Interviewer: What surface does this antibody Fv cover?

Designer: A patch on a rhodanese-related sulfurtransferase from Pseudomonadota: a polar loop, an arginine-bearing loop, and nearby helix and strand residues. All structures and binding effects here are computed, not measured.

Interviewer: The target is: MSLKTLQEIVAETKQSLHCLTPQAASEALEGNSDALVIDVREPGEVADKRPRGTINIPRGVLEMKITDYTMDPDQPIYLHCATGGRAALAAASLEHMGFNSVSIIDCSCDDLITQIGAA

The starting Fv is: VH: QVQLVQSGAEVKKPGSSVKVSCKTSGGSFTKYDINWVRQAPGQGPEWMGRVNPKKDKTNYAQKFQGRITITADKSTSTAYMELSSLTSEDTAIYYCARTGLNPLFPPEVYWGQGTLVTVSS VL: QSVLTQPPSASGTPGQRVTISCSGSSSLLGINFVNWYQHLPGTAPKLLMSSDDDRASGVPARFSGSKSGTSASLAISGLRSEDEADYYCASANYKLKLWVFGGGTKLTVL

This is the structural model for those sequences.
Amino acid sequence: MSLKTLQEIVAETKQSLHCLTPQAASEALEGNSDALVIDVREPGEVADKRPRGTINIPRGVLEMKITDYTMDPDQPIYLHCATGGRAALAAASLEHMGFNSVSIIDCSCDDLITQIGAA
Amino acid sequence: QVQLVQSGAEVKKPGSSVKVSCKTSGGSFTKYDINWVRQAPGQGPEWMGRVNPKKDKTNYAQKFQGRITITADKSTSTAYMELSSLTSEDTAIYYCARTGLNPLFPPEVYWGQGTLVTVSS
Amino acid sequence: QSVLTQPPSASGTPGQRVTISCSGSSSLLGINFVNWYQHLPGTAPKLLMSSDDDRASGVPARFSGSKSGTSASLAISGLRSEDEADYYCASANYKLKLWVFGGGTKLTVL
């Protein structure tokens, strides 16, 4: 038996996730002012470039840190990373914790910055 | 051009209520929250609460919980703030502002001109 | 409740750099963004900075913001007489869904 590739696991995981383009995410965030937009990249990546108004919680500590921001299972949460893979795995983990309103912004970080600006 | 126009100044007696209106124009009423902030003489701004017109959802500062009601009327693009059981400590200029918790979209903030509410016997 | 602490006053001479501090708890400033407002008497507050360091549209580049840990700073370089105003920091508490304002700093340009 061979190991599943990252691409296979991400594709399987995305089948049950709410995936958005950066344009669709921007439209969904209008009138949804209490939403959290979480960048799950590593701090070094964020120091290089950061989408405006996003909160950095690295993938590896997401579950430990998310309750500093919210205990509400219906909190709107939008996740992004460099290319969408880490965001997909993060979203599945948050749904497993009981969050009911999790979406991923399934794009490159550069595409997201084009849509919402850089900090 | 976005504008927030508030109702005029009011003089109230202790124990009464005041309702201040905030009419928006030149932008989408439902895309952003309407916040209420007051500033008493010689004091800094104090956030009172907000309404999300799209979801009809409110959040209130604990200090005002039980005395404040904030509403939004989508048909007139107007938000309202009502404060009851007034005391002289409620004398202030009351502002509405188009702001949100998350500054992601958009980073701009628009304020109403302010409504002076004076509470005296 | 939650408190943002600012020095009550600051001063500088034209051309100098002045820094205004804002401190709060780790549960407030440790995880939430800070905005800065300029307030002139008789007018509504004006947004200067959002998201700690994101300058608002139309605000001169000599205004800058930063945040480290539980402390945030507004810096004004090349100080001008028109900068004489009150300055407020503010922060959203995402968990409690509320805003908190600091007590303000009165800046005097000597």

Numbering is sequential along each chain. Binder residues carry VH or VL; the rest are the target's. Each mutant is compared with the parent, the best design so far. What about VL I31Y+K97S?

Designer: VL I31 rests against D68 and Y69, while VL K97 touches D34 and hydrogen-bonds to Q75. The mutant is predicted to bind much more weakly. Tyrosine adds a hydrogen bond to D68, but serine holds no steady contact, and VL D53 loses its salt bridge to R50. Those losses may outweigh the gain.

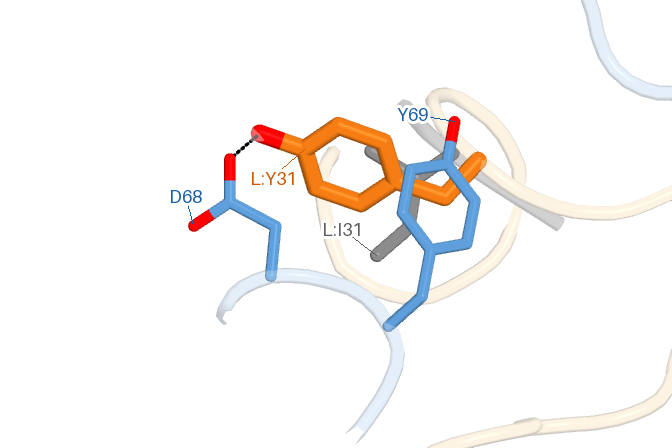
VL I31Y beside D68 and Y69, with the old side chain gray, the new orange and target residues blue. These views use one predicted model apiece and draw its polar contacts as dashes; some don't hold up in repeat predictions, and the text doesn't count them.

Interviewer: And VH T99F?

Designer: This CDR-H3 threonine has no steady target contact. The mutant is predicted to bind more tightly and becomes the parent. Phenylalanine makes no lasting contact either, so the interface doesn't explain the gain; it may support the loop's shape.

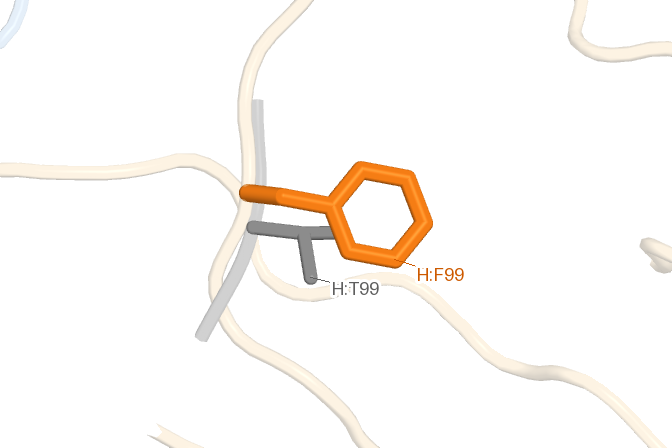
VH T99F, with no target residue close enough to draw.

Interviewer: What does VH K54R do?

Designer: The CDR-H2 lysine lies against G31. Predicted binding is about the same, so lysine stays. Arginine adds a hydrogen bond to G31's backbone, apparently worth little.

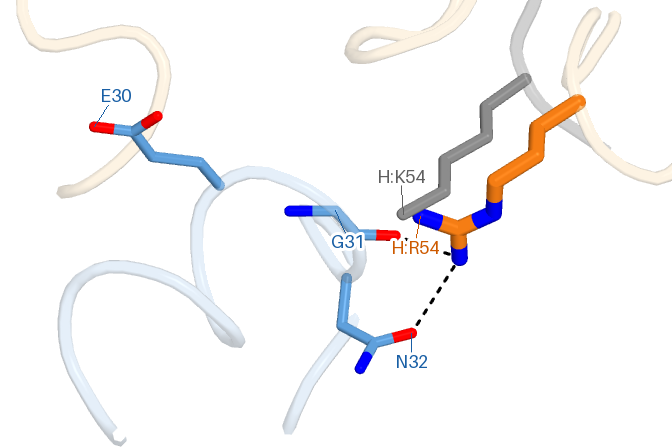
VH K54R with E30, G31 and N32.

Interviewer: And VL S51I?

Designer: The CDR-L2 serine grazes R50 and G53. Predicted binding is essentially unchanged, and serine stays. Isoleucine settles against R52 and G53, so there seems to be room but little reward.

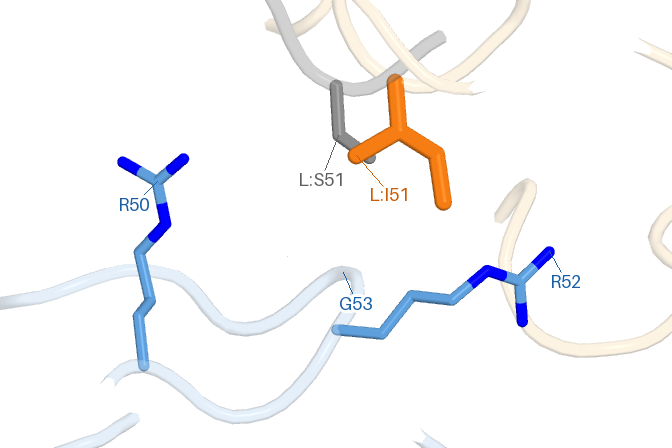
VL S51I with R50, R52 and G53.

Interviewer: How about VH L104N?

Designer: This CDR-H3 leucine contacts R52, G53 and I116. The mutant is predicted to bind about as tightly and isn't kept. Asparagine gives up I116, but VH F105 picks it up, perhaps compensating.

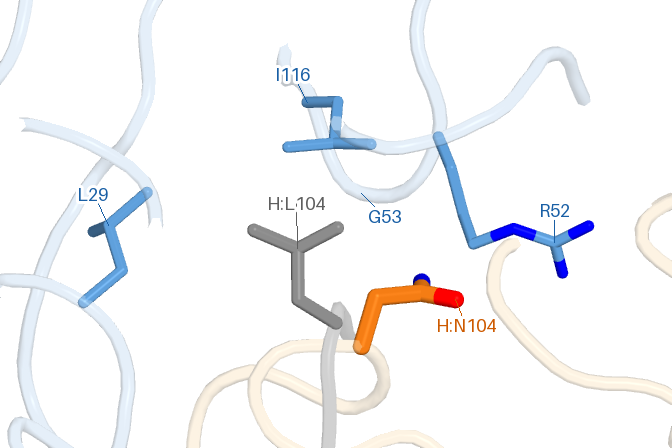
VH L104N with L29, R52, G53 and I116.

Interviewer: And VH D33N+L104F?

Designer: VH D33 hydrogen-bonds to S33 near the like-charged D34, and the leucine sits as before. Predicted binding again holds level, leaving the parent in place. Asparagine bonds to both S33 and D34, while phenylalanine loses I116. The effects may cancel.

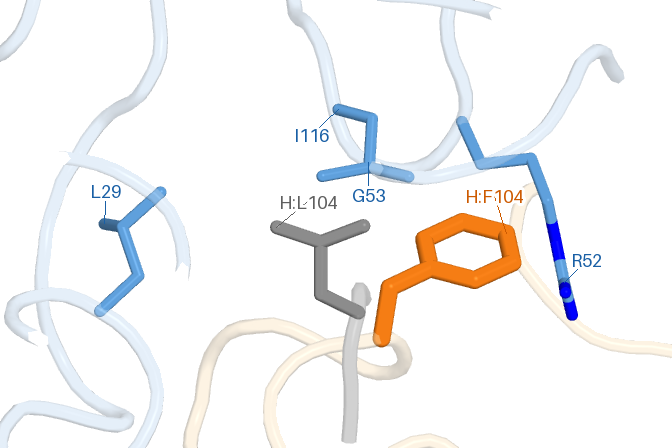
VH L104F with L29, R52, G53 and I116.

Interviewer: What about VH G100S+L104I?

Designer: The glycine only brushes S33; the leucine meets R52, G53 and I116. This pair is predicted to bind more tightly, and both changes carry forward. Serine sits against S33, and VH N102 gains hydrogen bonds to the backbone of N32 and S33. Isoleucine reaches L29, V37, G53 and I116, a mostly hydrophobic pocket that plausibly suits it. Either change could be responsible.

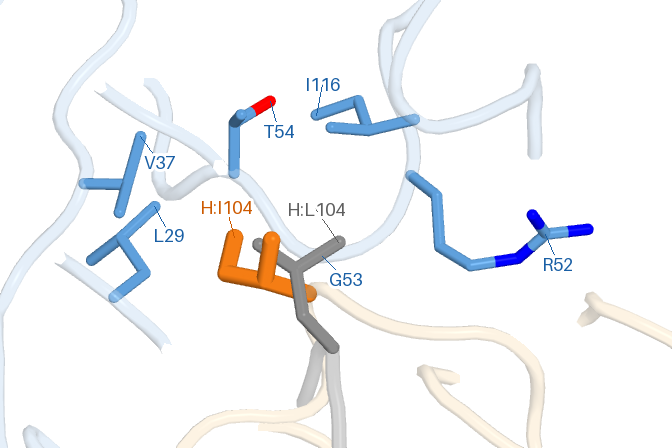
VH L104I with L29, V37, R52, G53, T54 and I116.

Interviewer: Then VH S100V?

Designer: That serine nestles against S33. With valine, the Fv is predicted to bind more weakly, so serine stays. The S33 contact survives, but VH L101 and VH N102 lose hydrogen bonds to the target's backbone. A branched side chain probably pushes the loops out of alignment.

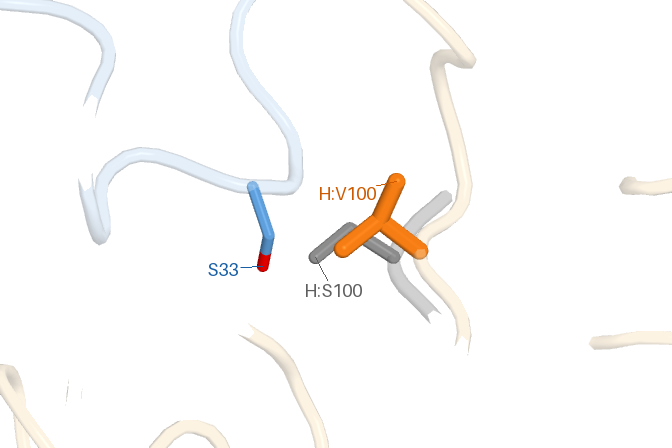
VH S100V beside S33.

Interviewer: And VH K31N+K54D?

Designer: VH K31, in CDR-H1, forms a salt bridge with E30 and a backbone hydrogen bond with G31, which VH K54 also touches. Weaker binding is predicted, so both lysines remain. Asparagine merely touches G31, and aspartate has no steady partner. Removing positive charge near acidic E30 is the likely cost.

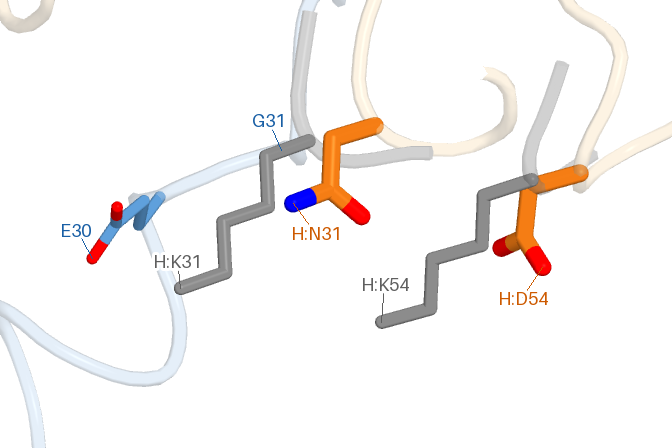
VH K31N+K54D with E30 and G31.

Interviewer: What happens with VH F105D?

Designer: The CDR-H3 ring covers L29 and E30. The mutant is predicted to bind more weakly and is dropped. Aspartate only skims R52, and neighboring backbone hydrogen bonds disappear. A small acid presumably cannot replace a ring against leucine and glutamate.

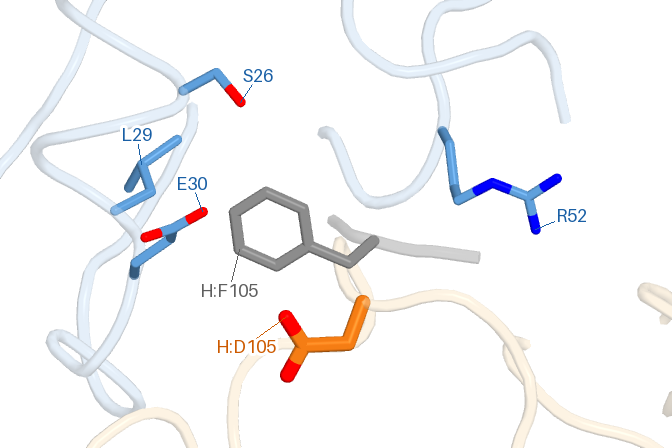
VH F105D with S26, L29, E30 and R52.

Interviewer: And VH N52T+S100H?

Designer: VH N52 hydrogen-bonds to S33 and G31's backbone, and VH S100 adjoins S33. Together the changes are predicted to weaken binding sharply, and neither is kept. Both new residues scarcely reach G31 and S33, and VH L101 and VH N102 lose backbone bonds, as with valine. Crowding and the missing amide may both matter.

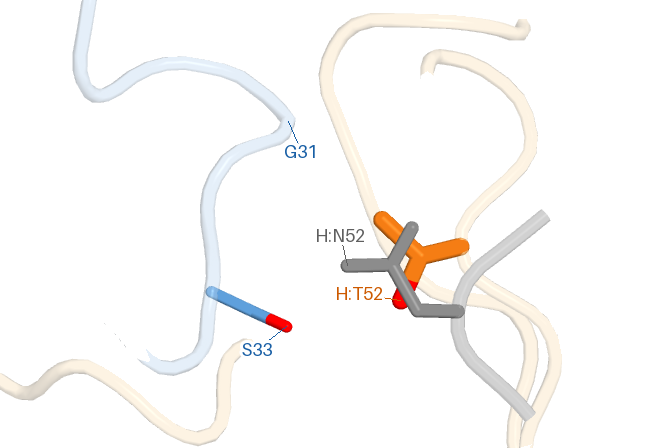
VH N52T with G31 and S33.

Interviewer: What about VH P103L+P107D?

Designer: These CDR-H3 prolines touch G53 and R52, respectively. The mutant is predicted to bind more tightly and becomes the parent. Leucine makes only glancing contact, but aspartate forms a salt bridge with R52. VH P106 also meets R52, and VL S51 hydrogen-bonds to R50. Charge pairing is a plausible reason, though replacing prolines could also let the loop settle differently.

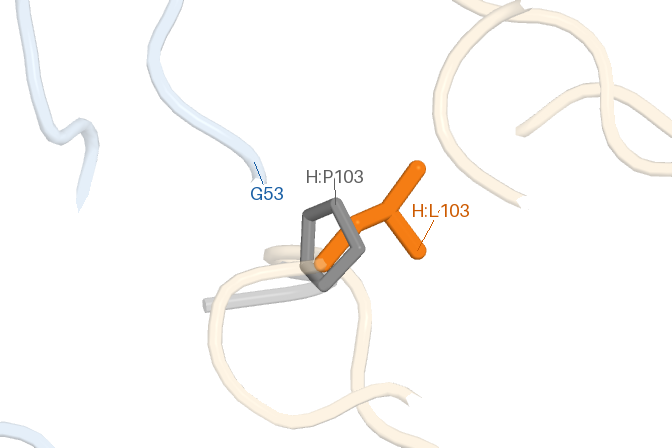
VH P103L beside G53.

Interviewer: And VH D33V+VL D53F?

Designer: VH D33 hydrogen-bonds to S33, and VL D53, in CDR-L2, forms a salt bridge with R50. The mutant is predicted to bind far more weakly, so both aspartates stay. Valine holds S33 through packing and a backbone bond; phenylalanine lies against R50 and A119. The salt bridge goes, as do hydrogen bonds to G31, suggesting that nonpolar contact is a poor substitute here.

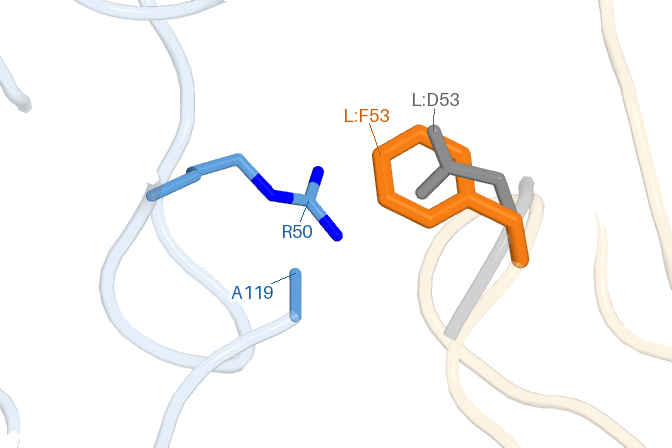
VL D53F with R50 and A119.

Interviewer: How does VH L101R fare?

Designer: The leucine leans on D34 and shares a backbone hydrogen bond with S33. Arginine is predicted to weaken binding greatly and is discarded. It hardly reaches L29 and S33 and forms no salt bridge with D34, while VH K55 loses its own. The long, charged side chain probably disturbs the fit along this loop.

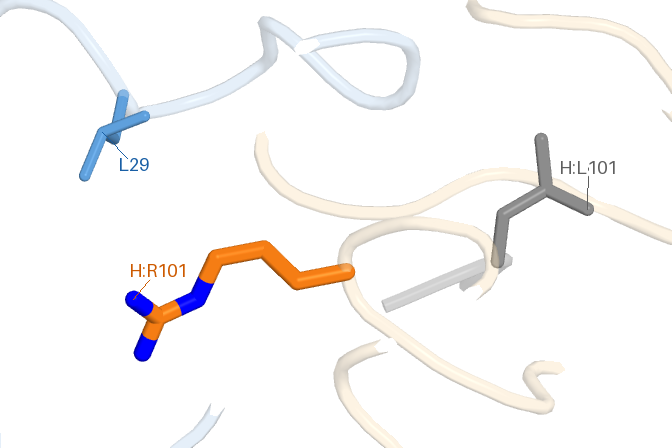
VH L101R near L29, with the old binder laid onto the new pose.

Interviewer: And VH S100T+VL S51Y?

Designer: VH S100 touches S33, and VL S51 hydrogen-bonds to R50. Much weaker binding is predicted, so both serines remain. Threonine keeps the S33 contact, while tyrosine trades R50 for G53, bonding to its backbone. CDR-H2 loses contacts with G31, N32 and D34. Threonine branches like valine and may crowd the site, but tyrosine could share the blame.

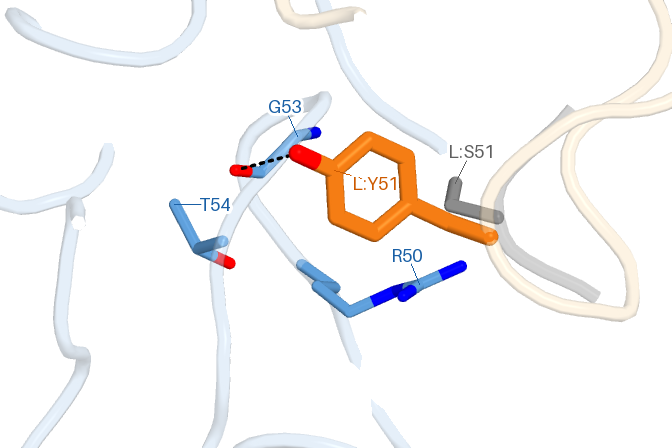
VL S51Y with R50, G53 and T54.

Interviewer: What about VL D54E?

Designer: This CDR-L2 aspartate touches A119 and forms a salt bridge with R52. The mutant is predicted to bind more weakly, so aspartate stays. Glutamate switches its bridge to R50 and bonds to G53's backbone, while VL S51 loses its hold on R50. Length seems to matter as well as charge.

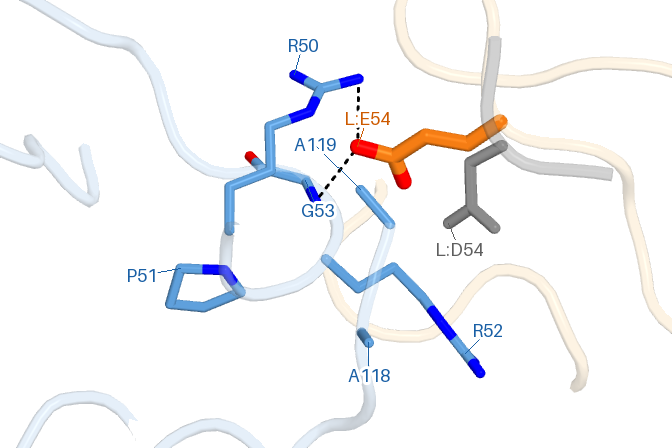
VL D54E with R50, P51, R52, G53, A118 and A119.

Interviewer: Which design comes out best?

Designer: The one carrying VH T99F+G100S+P103L+L104I+P107D, with VL unchanged. It is predicted to bind much more tightly than the start, with a confidently modelled interface.

Its sequences are: VH: QVQLVQSGAEVKKPGSSVKVSCKTSGGSFTKYDINWVRQAPGQGPEWMGRVNPKKDKTNYAQKFQGRITITADKSTSTAYMELSSLTSEDTAIYYCARFSLNLIFPDEVYWGQGTLVTVSS VL: QSVLTQPPSASGTPGQRVTISCSGSSSLLGINFVNWYQHLPGTAPKLLMSSDDDRASGVPARFSGSKSGTSASLAISGLRSEDEADYYCASANYKLKLWVFGGGTKLTVL

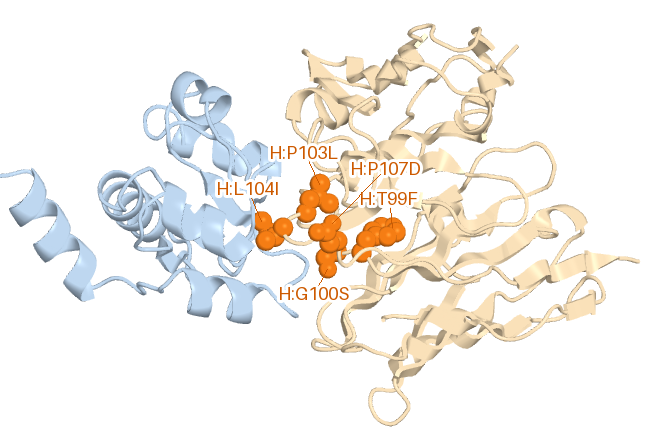
The final complex, with the target pale blue, the binder pale orange and changed side chains as orange spheres.

Interviewer: So what does this target want?

Designer: Along the E30 to D34 loop, the predictions favor a close, polar fit: lysine at VH 31 facing E30, hydrogen bonding from VH D33 and VH N52, and a small serine at VH 100, with VH L101 and VH N102 bonding to the target's backbone.

Around L29, they favor isoleucine at VH 104, though that position is tolerant, and a ring at VH 105. Phenylalanine at VH 99 seems to help indirectly. For R50 and R52, they favor aspartates at VL 53, VL 54 and VH 107. VL I31 against Y69 and VL K97 near D34 and Q75 are best left together.

They argue against bulk or branching at VH 100, arginine at VH 101, acid at VH 105, stripping the lysines near E30, and lengthening VL D54.